# Antibody replacements against a CHY-type domain-containing protein

The target is a bacterial CHY-type domain-containing protein: MRIYGSTTDDATRCVHYATALDIVAIKFRCCGRYYPCYQCHAEGETHPAVRWPAAEWSERAILCGECRTELTITAYRQTTSCPACGAAFNERCGLHAHLYFEVPEPAPEPTPEPATAPPEGIRE

The starting antibody Fv has heavy (HC) and light (LC) chains, each numbered sequentially: VH: QVQLVQSGAEVKKPGASVKVSCKASGYTFTDYFMHWVRQAPGQGLEWMGYIDPKRGKTKYNEKFKGKATMTSDTSASTAYMELSSLRSDDTAVYYCARIYENTQLAFGYWGQGTTVTVSS VL: DIVMTQSPSTLSASVGDRVTITCKASQSIVDLLAWYQQKPGKAPKLLISDASTLQSGVPSRFSGSGSGTEFTLTISSLQPDDFATYFCQQTFSASKTFGQGTKLEIK

Here is the predicted structure of the unmutated complex.
């Protein structure tokens, strides 16, 4: 299986998101290719990203970089760790779900999303 | 065709140890975790843990930490589970198991089981 | 750990009957549930993954349903070969747990 984008290790970390918990790649509906993040897709493709409609969340479009298990969108959105290997996911990725899936837009955050977001630790 | 072939039955005394093997064939051994599941006589199934043969990483059910040690030999495509300080309540059938595919997390492939009997 | 509770513990039925076995999870496991059949002296055999996906080679009289916390395995017309013990298993957590089993006895 090939992972596209500016990856920095075999666990699908990339130049934009490289914390210990940034181990998820997402298959983009528009092209069927796995990228570590939205920005990797935007930099690597000439077409815009297309979000997954809720009717398609049974699709296996989430890859755990630690064990390469593929998860449905439905299962991923309801887990905090990989069902196969137990590796923890970055729970802050839920703040970006609207970039990948057709969800209601979140209320405006008090903390802005920086274009060059710094690495962040887990608050839990 | 995927096959998991386990070592034969063992009879041990309390305090001894035993090492059960699971030889895999029909797939690339390092592509899948090997899981271990125990079944005491007349009882249900208990997941014991797994080994990642590619990375050597393990995860144990808390109940079996300190009791079980899971290892593998990638050159022999073989996983091992060692049980230490055996007691009579360690008498069980021990299975190795693998998920069906990376898109299905259920155990699609099972070894035939290894009966370990601990008696004084 | 996620506790999986099966009911009933033992079920007696005749050939041709429709039987239903239930499995309840202590928390939502989405649809990440498997069903296994085990005959005496044999390893478990996978019947159904992801609550409702029938494994290749499993007769179509077996079906699974449910999501969240409650799941069912159904055999639409019981055959003599279906005498066995059945287990559910959650696959939601890496720390796998099984139901205690349901023994299906054929009258």
């Amino acid at each position: 299986m090939r992972i596209y984008g500016s990856t920095t290790d075999d666990a699908t970390r990339c130049v934009h998101y490289a914390t210990a918990l940034d181990i998820v790649a997402i298959k983009f509906r528009c092209c069927g290719r796995y990228y570590p993040c939205y920005q990797c897709h935007a930099e690597g493709e000439t077409h815009p990203a297309v979000r997954w409609p809720a009717a398609e969340w049974s699709e296996r479009a989430i890859l755990c970089g630690e064990c390469r298990t593929e998860l449905t969108i439905t299962a991923y959105r309801q887990t905090t760790s990989c069902p196969a290997c137990g590796a923890a996911f970055n729970e802050r990725c839920g703040l970006h779900a609207h970039l990948y899936f057709e969800v209601p837009e979140p209320a405006p955050e008090p903390t802005p999303e920086p274009a060059t977001a710094p690495p962040e630790g887990i608050r839990e | 065709q995927v096959q998991l072939v386990q070592s034969g039955a063992e009879v041990k005394k309390p305090g001894a140890s035993v090492k059960v093997s699971c030889k895999a064939s029909g797939y690339t051994f390092t592509d899948y975790f090997m899981h271990w599941v125990r079944q005491a006589p007349g009882q249900g199934l208990e997941w014991m843990g797994y080994i990642d043969p590619k990375r050597g990483k393990t995860k144990y059910n808390e109940k079996f930490k300190g009791k079980a040690t899971m290892t593998s030999d990638t050159s022999a495509s073989t996983a091992y589970m060692e049980l230490s300080s055996l007691r009579s309540d360690d008498t069980a059938v021990y299975y190795c198991a693998r998920i069906y595919e990376n898109t299905q997390l259920a155990f699609g492939y099972w070894g035939q089981g290894t009966t370990v009997t601990v008696s004084s | 750990d996620i506790v999986m509770t099966q009911s009933p513990s033992t079920l007696s039925a005749s050939v041709g009957d429709r039987v239903t076995i239930t499995c309840k999870a202590s928390q939502s496991i989405v649809d990440l549930l498997a069903w296994y059949q085990q005959k005496p002296g044999k390893a478990p055999k996978l019947l159904i993954s992801d609550a409702s996906t029938l494994q290749s080679g499993v007769p179509s009289r077996f079906s699974g349903s449910g999501s969240g916390t409650e799941f069912t395995l159904t055999i639409s017309s019981l055959q003599p070969d279906d005498f066995a013990t059945y287990f559910c298993q959650q696959t939601f957590s890496a720390s796998k747990t099984f139901g205690q089993g349901t023994k299906l006895e054929i009258k």

All structures and binding effects described here are computed predictions, not laboratory measurements.

## Step 1: HC Phe33→Pro, HC Asn102→Thr, LC Lys96→Arg

HC Phe33 rests against target Cys67 and Cys85, HC Asn102 pairs backbones with target Glu70, and LC Lys96 hydrogen-bonds to the backbone of target Pro83. Is this variant a stronger or weaker binder than the starting design?

A far weaker one, by prediction, so the start remains the current lead. No reliable complex emerges, perhaps because proline and branched threonine alter the shapes of their loops.

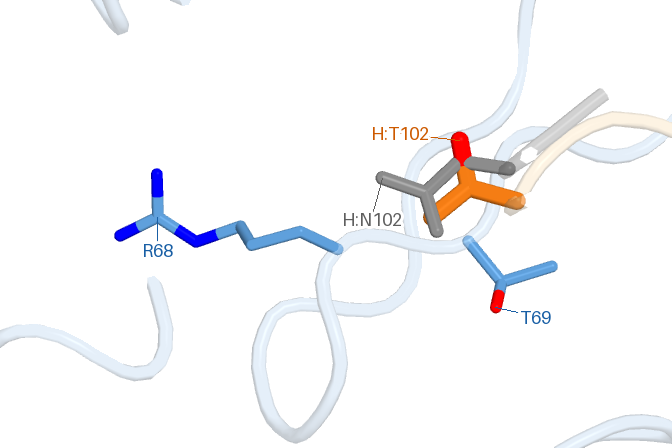
HC Asn102→Thr, with the old side chain gray, the new one orange, and target Arg68 and Thr69 blue. Each close-up shows one of several predicted models, with close polar atoms joined by dashes; the text goes by what most predictions agree on, which may be fewer bonds.

## Step 2: HC Tyr50→Trp, HC Leu105→Trp, LC Lys96→Tyr

HC Tyr50 touches target Cys85 and hydrogen-bonds to its backbone. HC Leu105 covers target Pro83 and Ala84, and LC Lys96 bonds to that proline's backbone. What happens to binding with these replacements?

Predicted binding drops sharply, and the lead stands. The antibody has no dependable placement, and the larger rings may crowd this target loop.

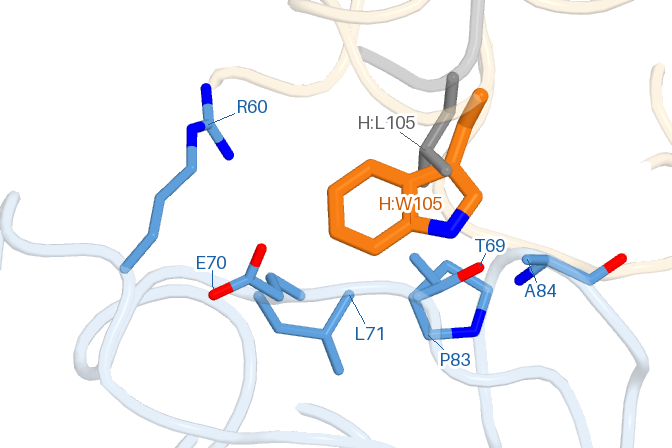
HC Leu105→Trp laid onto the lead's pose, near target Leu71, Pro83 and Ala84.

## Step 3: HC Tyr50→Ile, HC Arg55→Tyr, HC Thr103→Ser

The original residues hydrogen-bond to target Cys85, Glu66 and Arg60, respectively. True or false: the variant binds less well than the current lead?

True, it is predicted to bind far less well. Its contacts are uncertain, but isoleucine cannot supply the tyrosine's hydrogen bond, which may contribute.

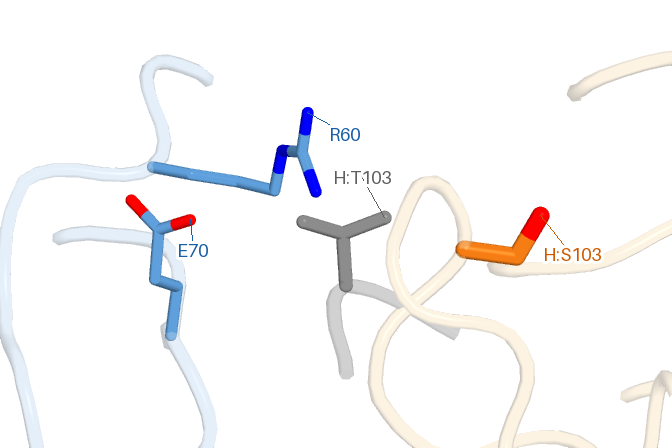
HC Thr103→Ser beside target Arg60 and Glu70.

## Step 4: HC Phe33→Trp, HC Leu105→Asn, LC Asp50→Trp

HC Phe33 meets target Cys67 and Cys85, HC Leu105 meets target Pro83 and Ala84, and LC Asp50 forms a salt bridge with target Arg60. Do the replacements raise, lower or preserve binding?

They greatly lower predicted binding and leave no trustworthy pose. Removing a charge partner and putting a polar amide against a nonpolar patch are both plausible costs.

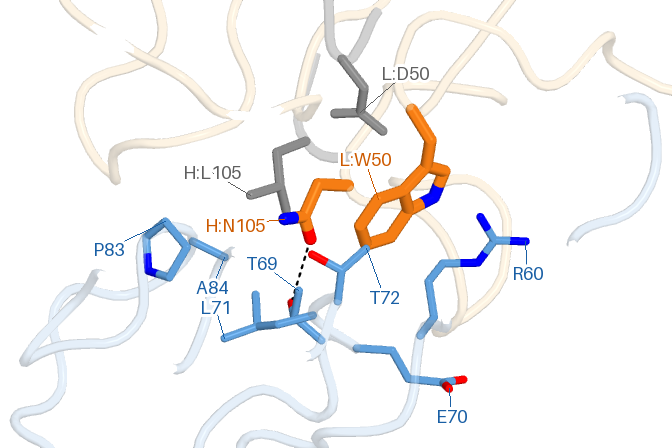
HC Leu105→Asn and LC Asp50→Trp with target Arg60, Leu71, Pro83 and Ala84.

## Step 5: HC Thr103→Val, LC Ser93→Asn

HC Thr103 lies against target Arg60 and Glu70, bonding to the arginine through its own backbone, while LC Ser93 grazes target Pro83. Is this pair of replacements an upgrade?

No, it is a large predicted downgrade, with the pose unresolved. Valine keeps threonine's shape without its hydroxyl, which may suit charged neighbors poorly, though the LC replacement could equally be responsible.

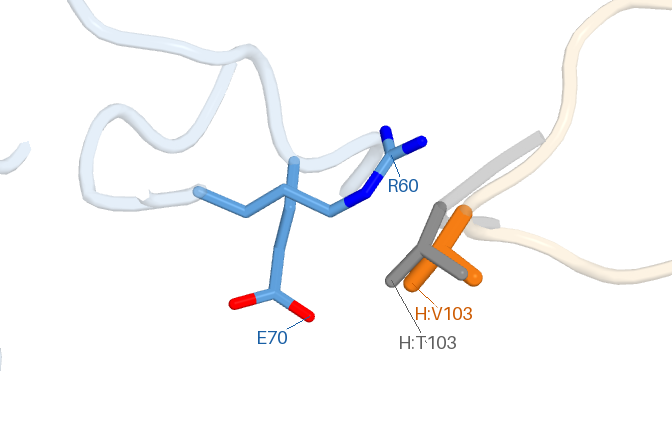
HC Thr103→Val beside target Arg60 and Glu70.

## Step 6: HC Phe33→Pro, HC Arg55→Tyr, HC Asn102→Phe

HC Phe33 touches target Cys67 and Cys85, while HC Arg55 and HC Asn102 bond to the target backbone at Glu66 and Glu70. Would the variant outcompete the current lead?

No, it is expected to lose badly. No clear binding mode appears, so the cause is uncertain, though phenylalanine may fit poorly in asparagine's polar surroundings.

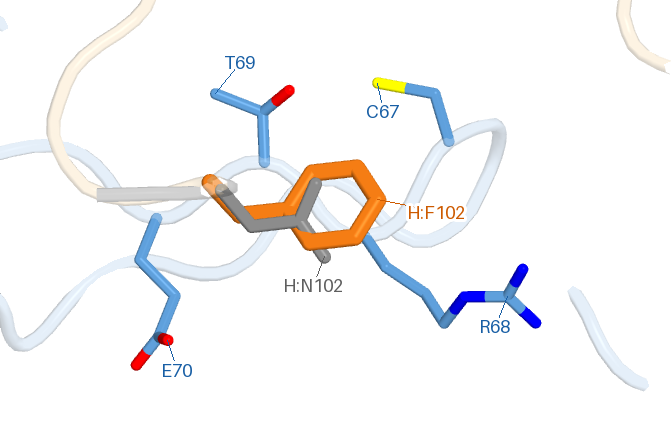
HC Asn102→Phe along target Cys67, Arg68, Thr69 and Glu70.

## Step 7: HC Thr103→Gln, LC Ala94→Tyr, LC Lys96→Glu

HC Thr103 contacts target Arg60 and Glu70. Both LC residues hydrogen-bond to the backbone of target Pro83, and LC Ala94 also touches target Cys85. Which describes the variant better, stronger or weaker?

Much weaker in the prediction, with no settled pose, so the start still leads. Glutamate cannot donate lysine's hydrogen bond, and tyrosine may be too bulky where the backbones meet.

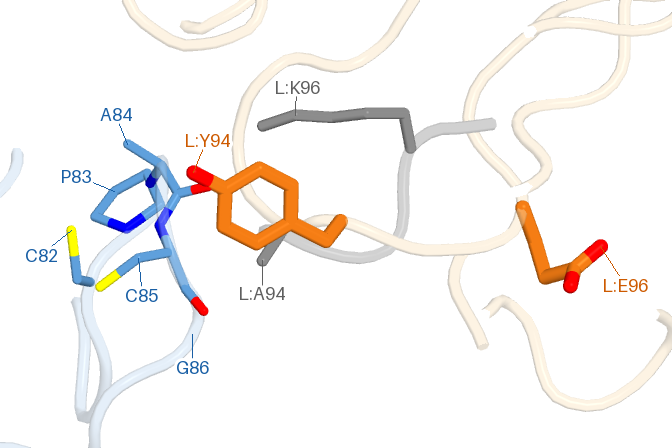
LC Ala94→Tyr and LC Lys96→Glu laid onto the lead's pose, near target Pro83 and Cys85.

## Step 8: HC Asp52→Tyr, LC Val30→Ser

HC Asp52 has no consistent target contact, and LC Val30 leans on target Gln78. Suppose both replacements go in: what happens to binding?

Predicted binding increases, and this variant becomes the current lead. HC Tyr52 brushes target Glu66 and Cys67, LC Ser30 still meets target Gln78, and LC Leu32 gains contact with target Ala75. HC Arg55 loses its bond to the target backbone. Removing a negative charge near target Glu66 may help, although neither replacement is tested alone.

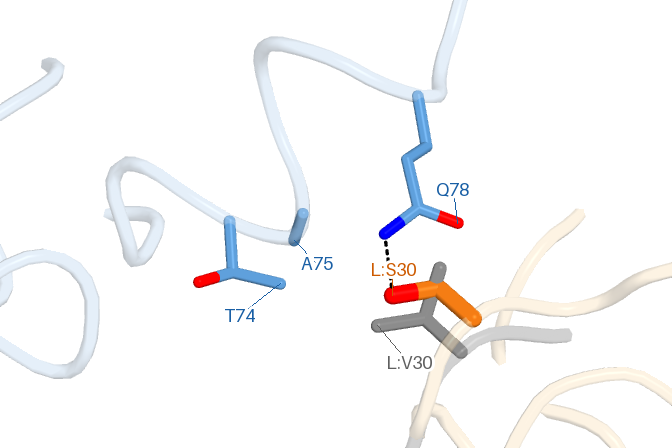
LC Val30→Ser near target Thr74, Ala75 and Gln78.

## Step 9: HC Phe33→Pro, HC Tyr50→Phe

Both original rings touch target Cys85. HC Tyr50 also bonds to its backbone, and HC Phe33 reaches target Cys67. True or false: the variant falls short of the current lead?

True, its modelled binding is weaker, and it is set aside. Both new residues still touch target Cys85, but the hydrogen bond disappears with the hydroxyl, and contacts elsewhere with target Gln78, Ala84 and Cys85 are lost. HC Tyr52 engages the target more closely, apparently without making up the difference.

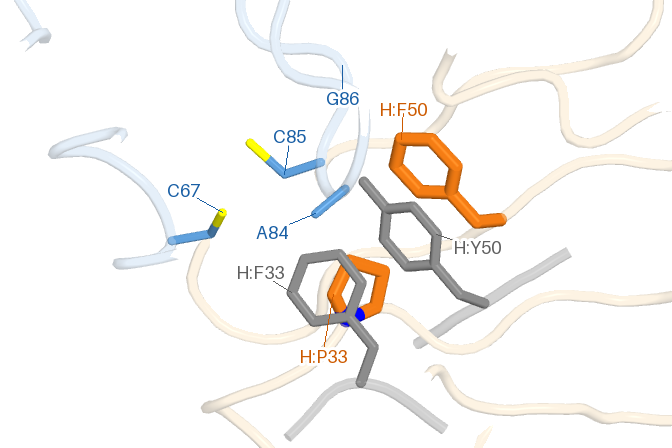
HC Phe33→Pro and HC Tyr50→Phe around target Cys67 and Cys85.

## Step 10: HC Phe33→Ile, HC Leu105→Ile

In the current lead, HC Phe33 spans target Cys67 and Cys85, and HC Leu105 covers target Leu71, Pro83 and Ala84. Do two isoleucines raise, lower or preserve binding?

They raise predicted binding greatly and are carried forward. HC Ile33 keeps only target Cys85, and HC Ile105 keeps target Pro83 and Ala84. HC Tyr52 now settles against target Cys67, and HC Arg55 forms a salt bridge with target Asp10. Less favorably, HC Lys54 nears the like-charged target Arg68, and LC Ser30 loses its packing. The smaller side chain at HC 33 may make room for HC Tyr52.

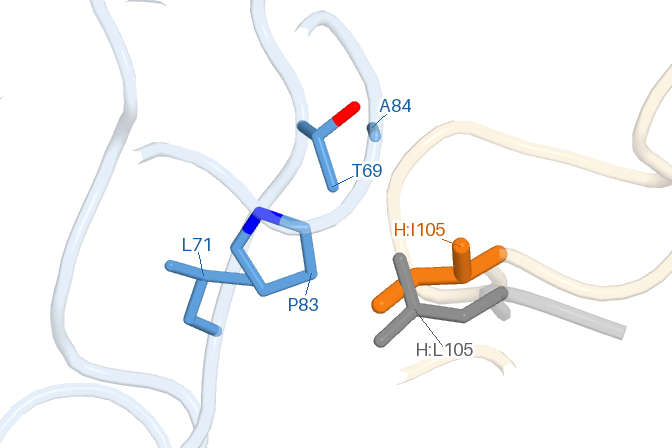
HC Leu105→Ile near target Leu71, Pro83 and Ala84.

## Step 11: HC Tyr50→Asn, HC Lys54→Arg

HC Tyr50 both touches and hydrogen-bonds to target Cys85, while HC Lys54 sits near target Arg68. Are these replacements an upgrade on the current lead?

No, they are a predicted downgrade and are not kept. Neither new residue holds a steady target contact. Asparagine is probably too short to stand in for tyrosine, and a new salt bridge from HC Lys57 to target Glu66 seems not to compensate.

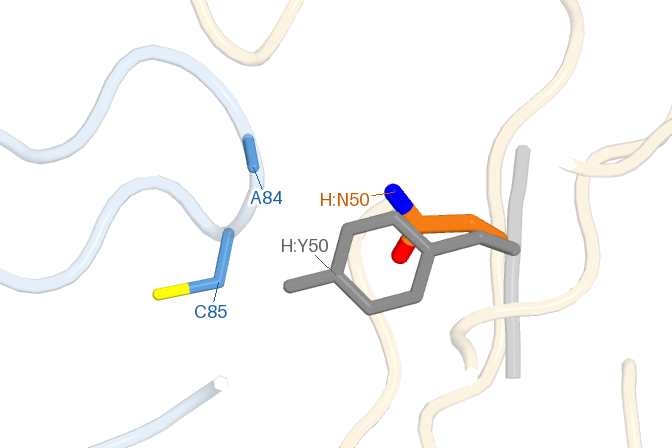
HC Tyr50→Asn near target Ala84 and Cys85.

## Step 12: HC Ile105→Leu, LC Ser30→Val, LC Lys96→Arg

HC Ile105 rests on target Pro83 and Ala84, LC Ser30 hydrogen-bonds to target Gln78, and LC Lys96 bonds to the backbone of target Pro83. Would this variant outcompete the current lead?

Yes, it is predicted to, and it takes the lead. The restored HC Leu105 additionally reaches target Leu71, the restored LC Val30 lies against target Gln78, and LC Arg96 keeps lysine's bond. HC Asn102 loses contact with target Thr69. Better nonpolar fit may explain the gain, but the three effects cannot be separated.

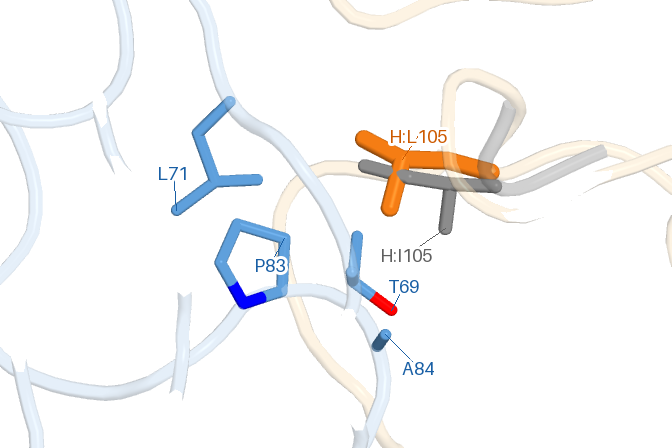
HC Ile105→Leu near target Thr69, Leu71, Pro83 and Ala84.

## Step 13: HC Asn102→Ile, HC Thr103→Ser

HC Asn102 touches target Arg68 and pairs backbones with target Glu70, while HC Thr103 contacts target Arg60 and Glu70. Is the variant stronger or weaker than the current lead?

Weaker, as computed, so the lead holds. Both positions keep their backbone hydrogen bonds, but HC Ile102 lies against target Glu70 instead of Arg68, and HC Ser103 touches only target Arg60. The cost therefore probably lies in side-chain fit.

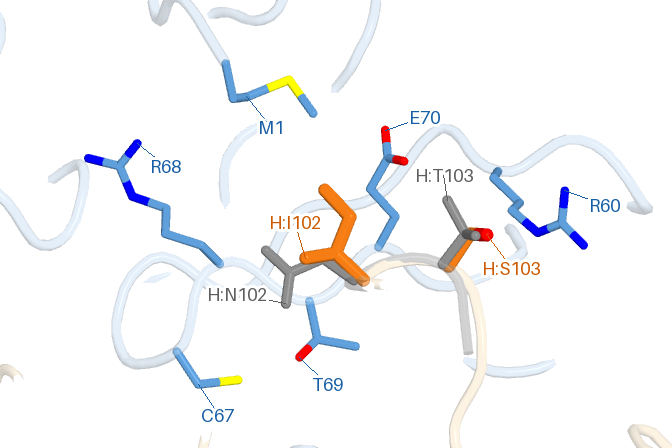
HC Asn102→Ile and HC Thr103→Ser with target Arg60, Arg68 and Glu70.

## Step 14: HC Tyr50→Gln, LC Ala94→Arg

Both original residues touch target Cys85, and they bond to the target backbone at Cys85 and Pro83, respectively. What happens to binding when both are replaced?

It falls steeply in the prediction, and no credible complex forms. Glutamine gives up the aromatic surface, and arginine may be too large for alanine's space.

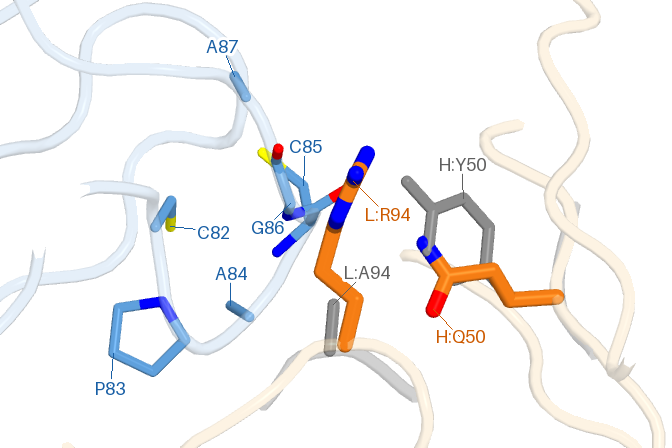
LC Ala94→Arg and HC Tyr50→Gln laid onto the lead's pose, near target Pro83, Cys85 and Gly86.

## Step 15: HC Asn102→Pro, LC Val30→Ala

HC Asn102 contacts target Arg68 and Glu70, and LC Val30 rests on target Gln78. True or false: the variant no longer binds as well as the current lead?

True, it is predicted to bind less well. HC Pro102 keeps the backbone bond but loses target Arg68, and LC Ala30 scarcely reaches target Gln78. Reduced packing is the likely cost, even though LC Phe92 now touches that glutamine.

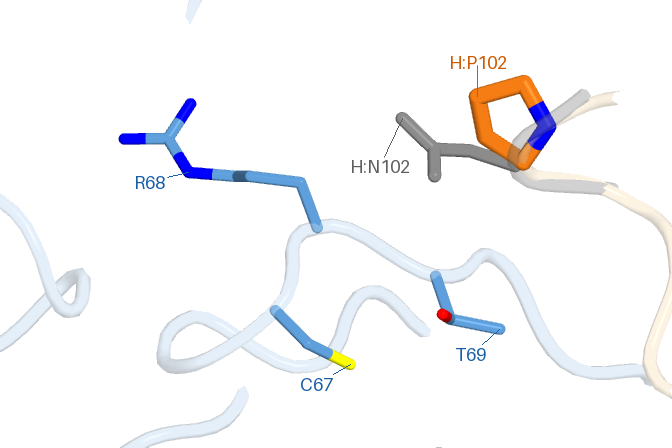
HC Asn102→Pro beside target Cys67, Arg68 and Thr69.

## Step 16: HC Ile33→Pro, HC Asn102→Gly

HC Ile33 sits against target Cys85, and HC Asn102 engages target Arg68 and Glu70. Do these replacements raise, lower or preserve binding?

They lower modelled binding severely and leave the pose in doubt. Glycine offers no side chain and may loosen its loop, while proline may add strain of its own.

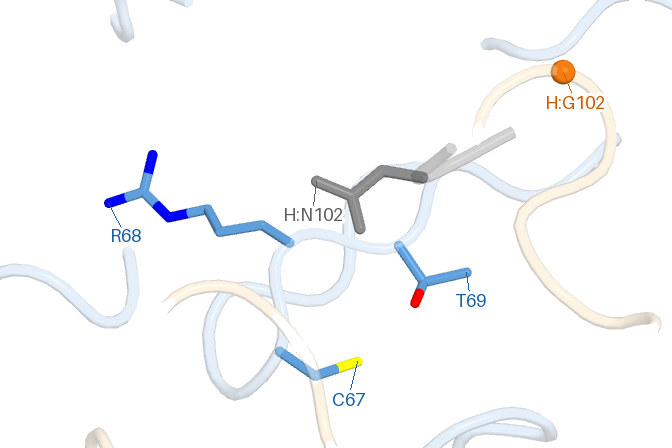
HC Asn102→Gly laid onto the lead's pose, beside target Cys67, Arg68 and Thr69.

## Step 17: HC Tyr50→Arg, HC Thr103→Asp

HC Tyr50 holds target Cys85, and HC Thr103 lies against target Arg60 and Glu70. Is the charged pair an upgrade?

No, it is a major predicted downgrade without a reliable pose, and the lead is unchanged. Aspartate may repel target Glu70, and arginine is unlikely to reproduce the tyrosine ring's fit.

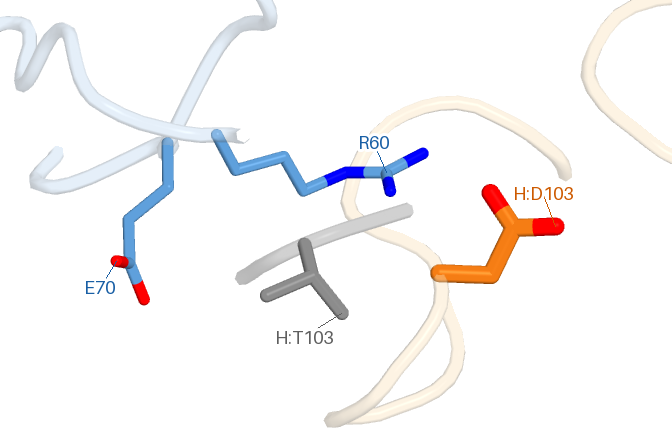
HC Thr103→Asp laid onto the lead's pose, beside target Arg60 and Glu70.

## The resulting design and the target's preferences

The best design overall comes from step 12 and is predicted to bind far better than the start. Its net replacements are HC Phe33→Ile, HC Asp52→Tyr and LC Lys96→Arg.

Its sequence is: VH: QVQLVQSGAEVKKPGASVKVSCKASGYTFTDYIMHWVRQAPGQGLEWMGYIYPKRGKTKYNEKFKGKATMTSDTSASTAYMELSSLRSDDTAVYYCARIYENTQLAFGYWGQGTTVTVSS VL: DIVMTQSPSTLSASVGDRVTITCKASQSIVDLLAWYQQKPGKAPKLLISDASTLQSGVPSRFSGSGSGTEFTLTISSLQPDDFATYFCQQTFSASRTFGQGTKLEIK

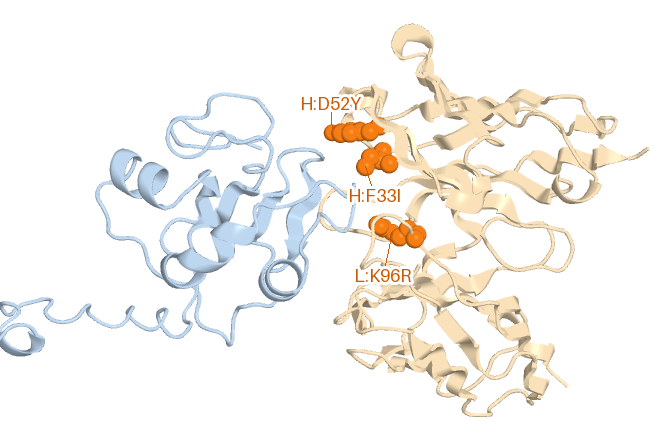
The final complex, with the target pale blue, the binder pale orange, and side chains that differ from the start as orange spheres.

The predictions favor a close fit around the target loop from Pro83 to Cys85. HC Tyr50 supplies a ring and a hydroxyl, HC Ile33 and HC Leu105 supply medium-sized nonpolar surfaces, small LC Ala94 pairs backbones with the loop, and LC Arg96 donates a hydrogen bond to it.

Along the target's charged stretch, they favor compact polar residues at HC Asn102 and HC Thr103, with LC Asp50 opposite target Arg60 and HC Arg55 opposite target Glu66. HC Tyr52 covers target Cys67, while nonpolar LC Val30, LC Leu32 and LC Phe92 meet target Gln78, Ala75 and Thr79.

The predictions disfavor every variant that replaces HC Tyr50, HC Asn102 or HC Thr103, puts proline at HC 33, or adds bulk at LC 94. Because the replacements always come in groups, these are patterns across variants rather than isolated effects.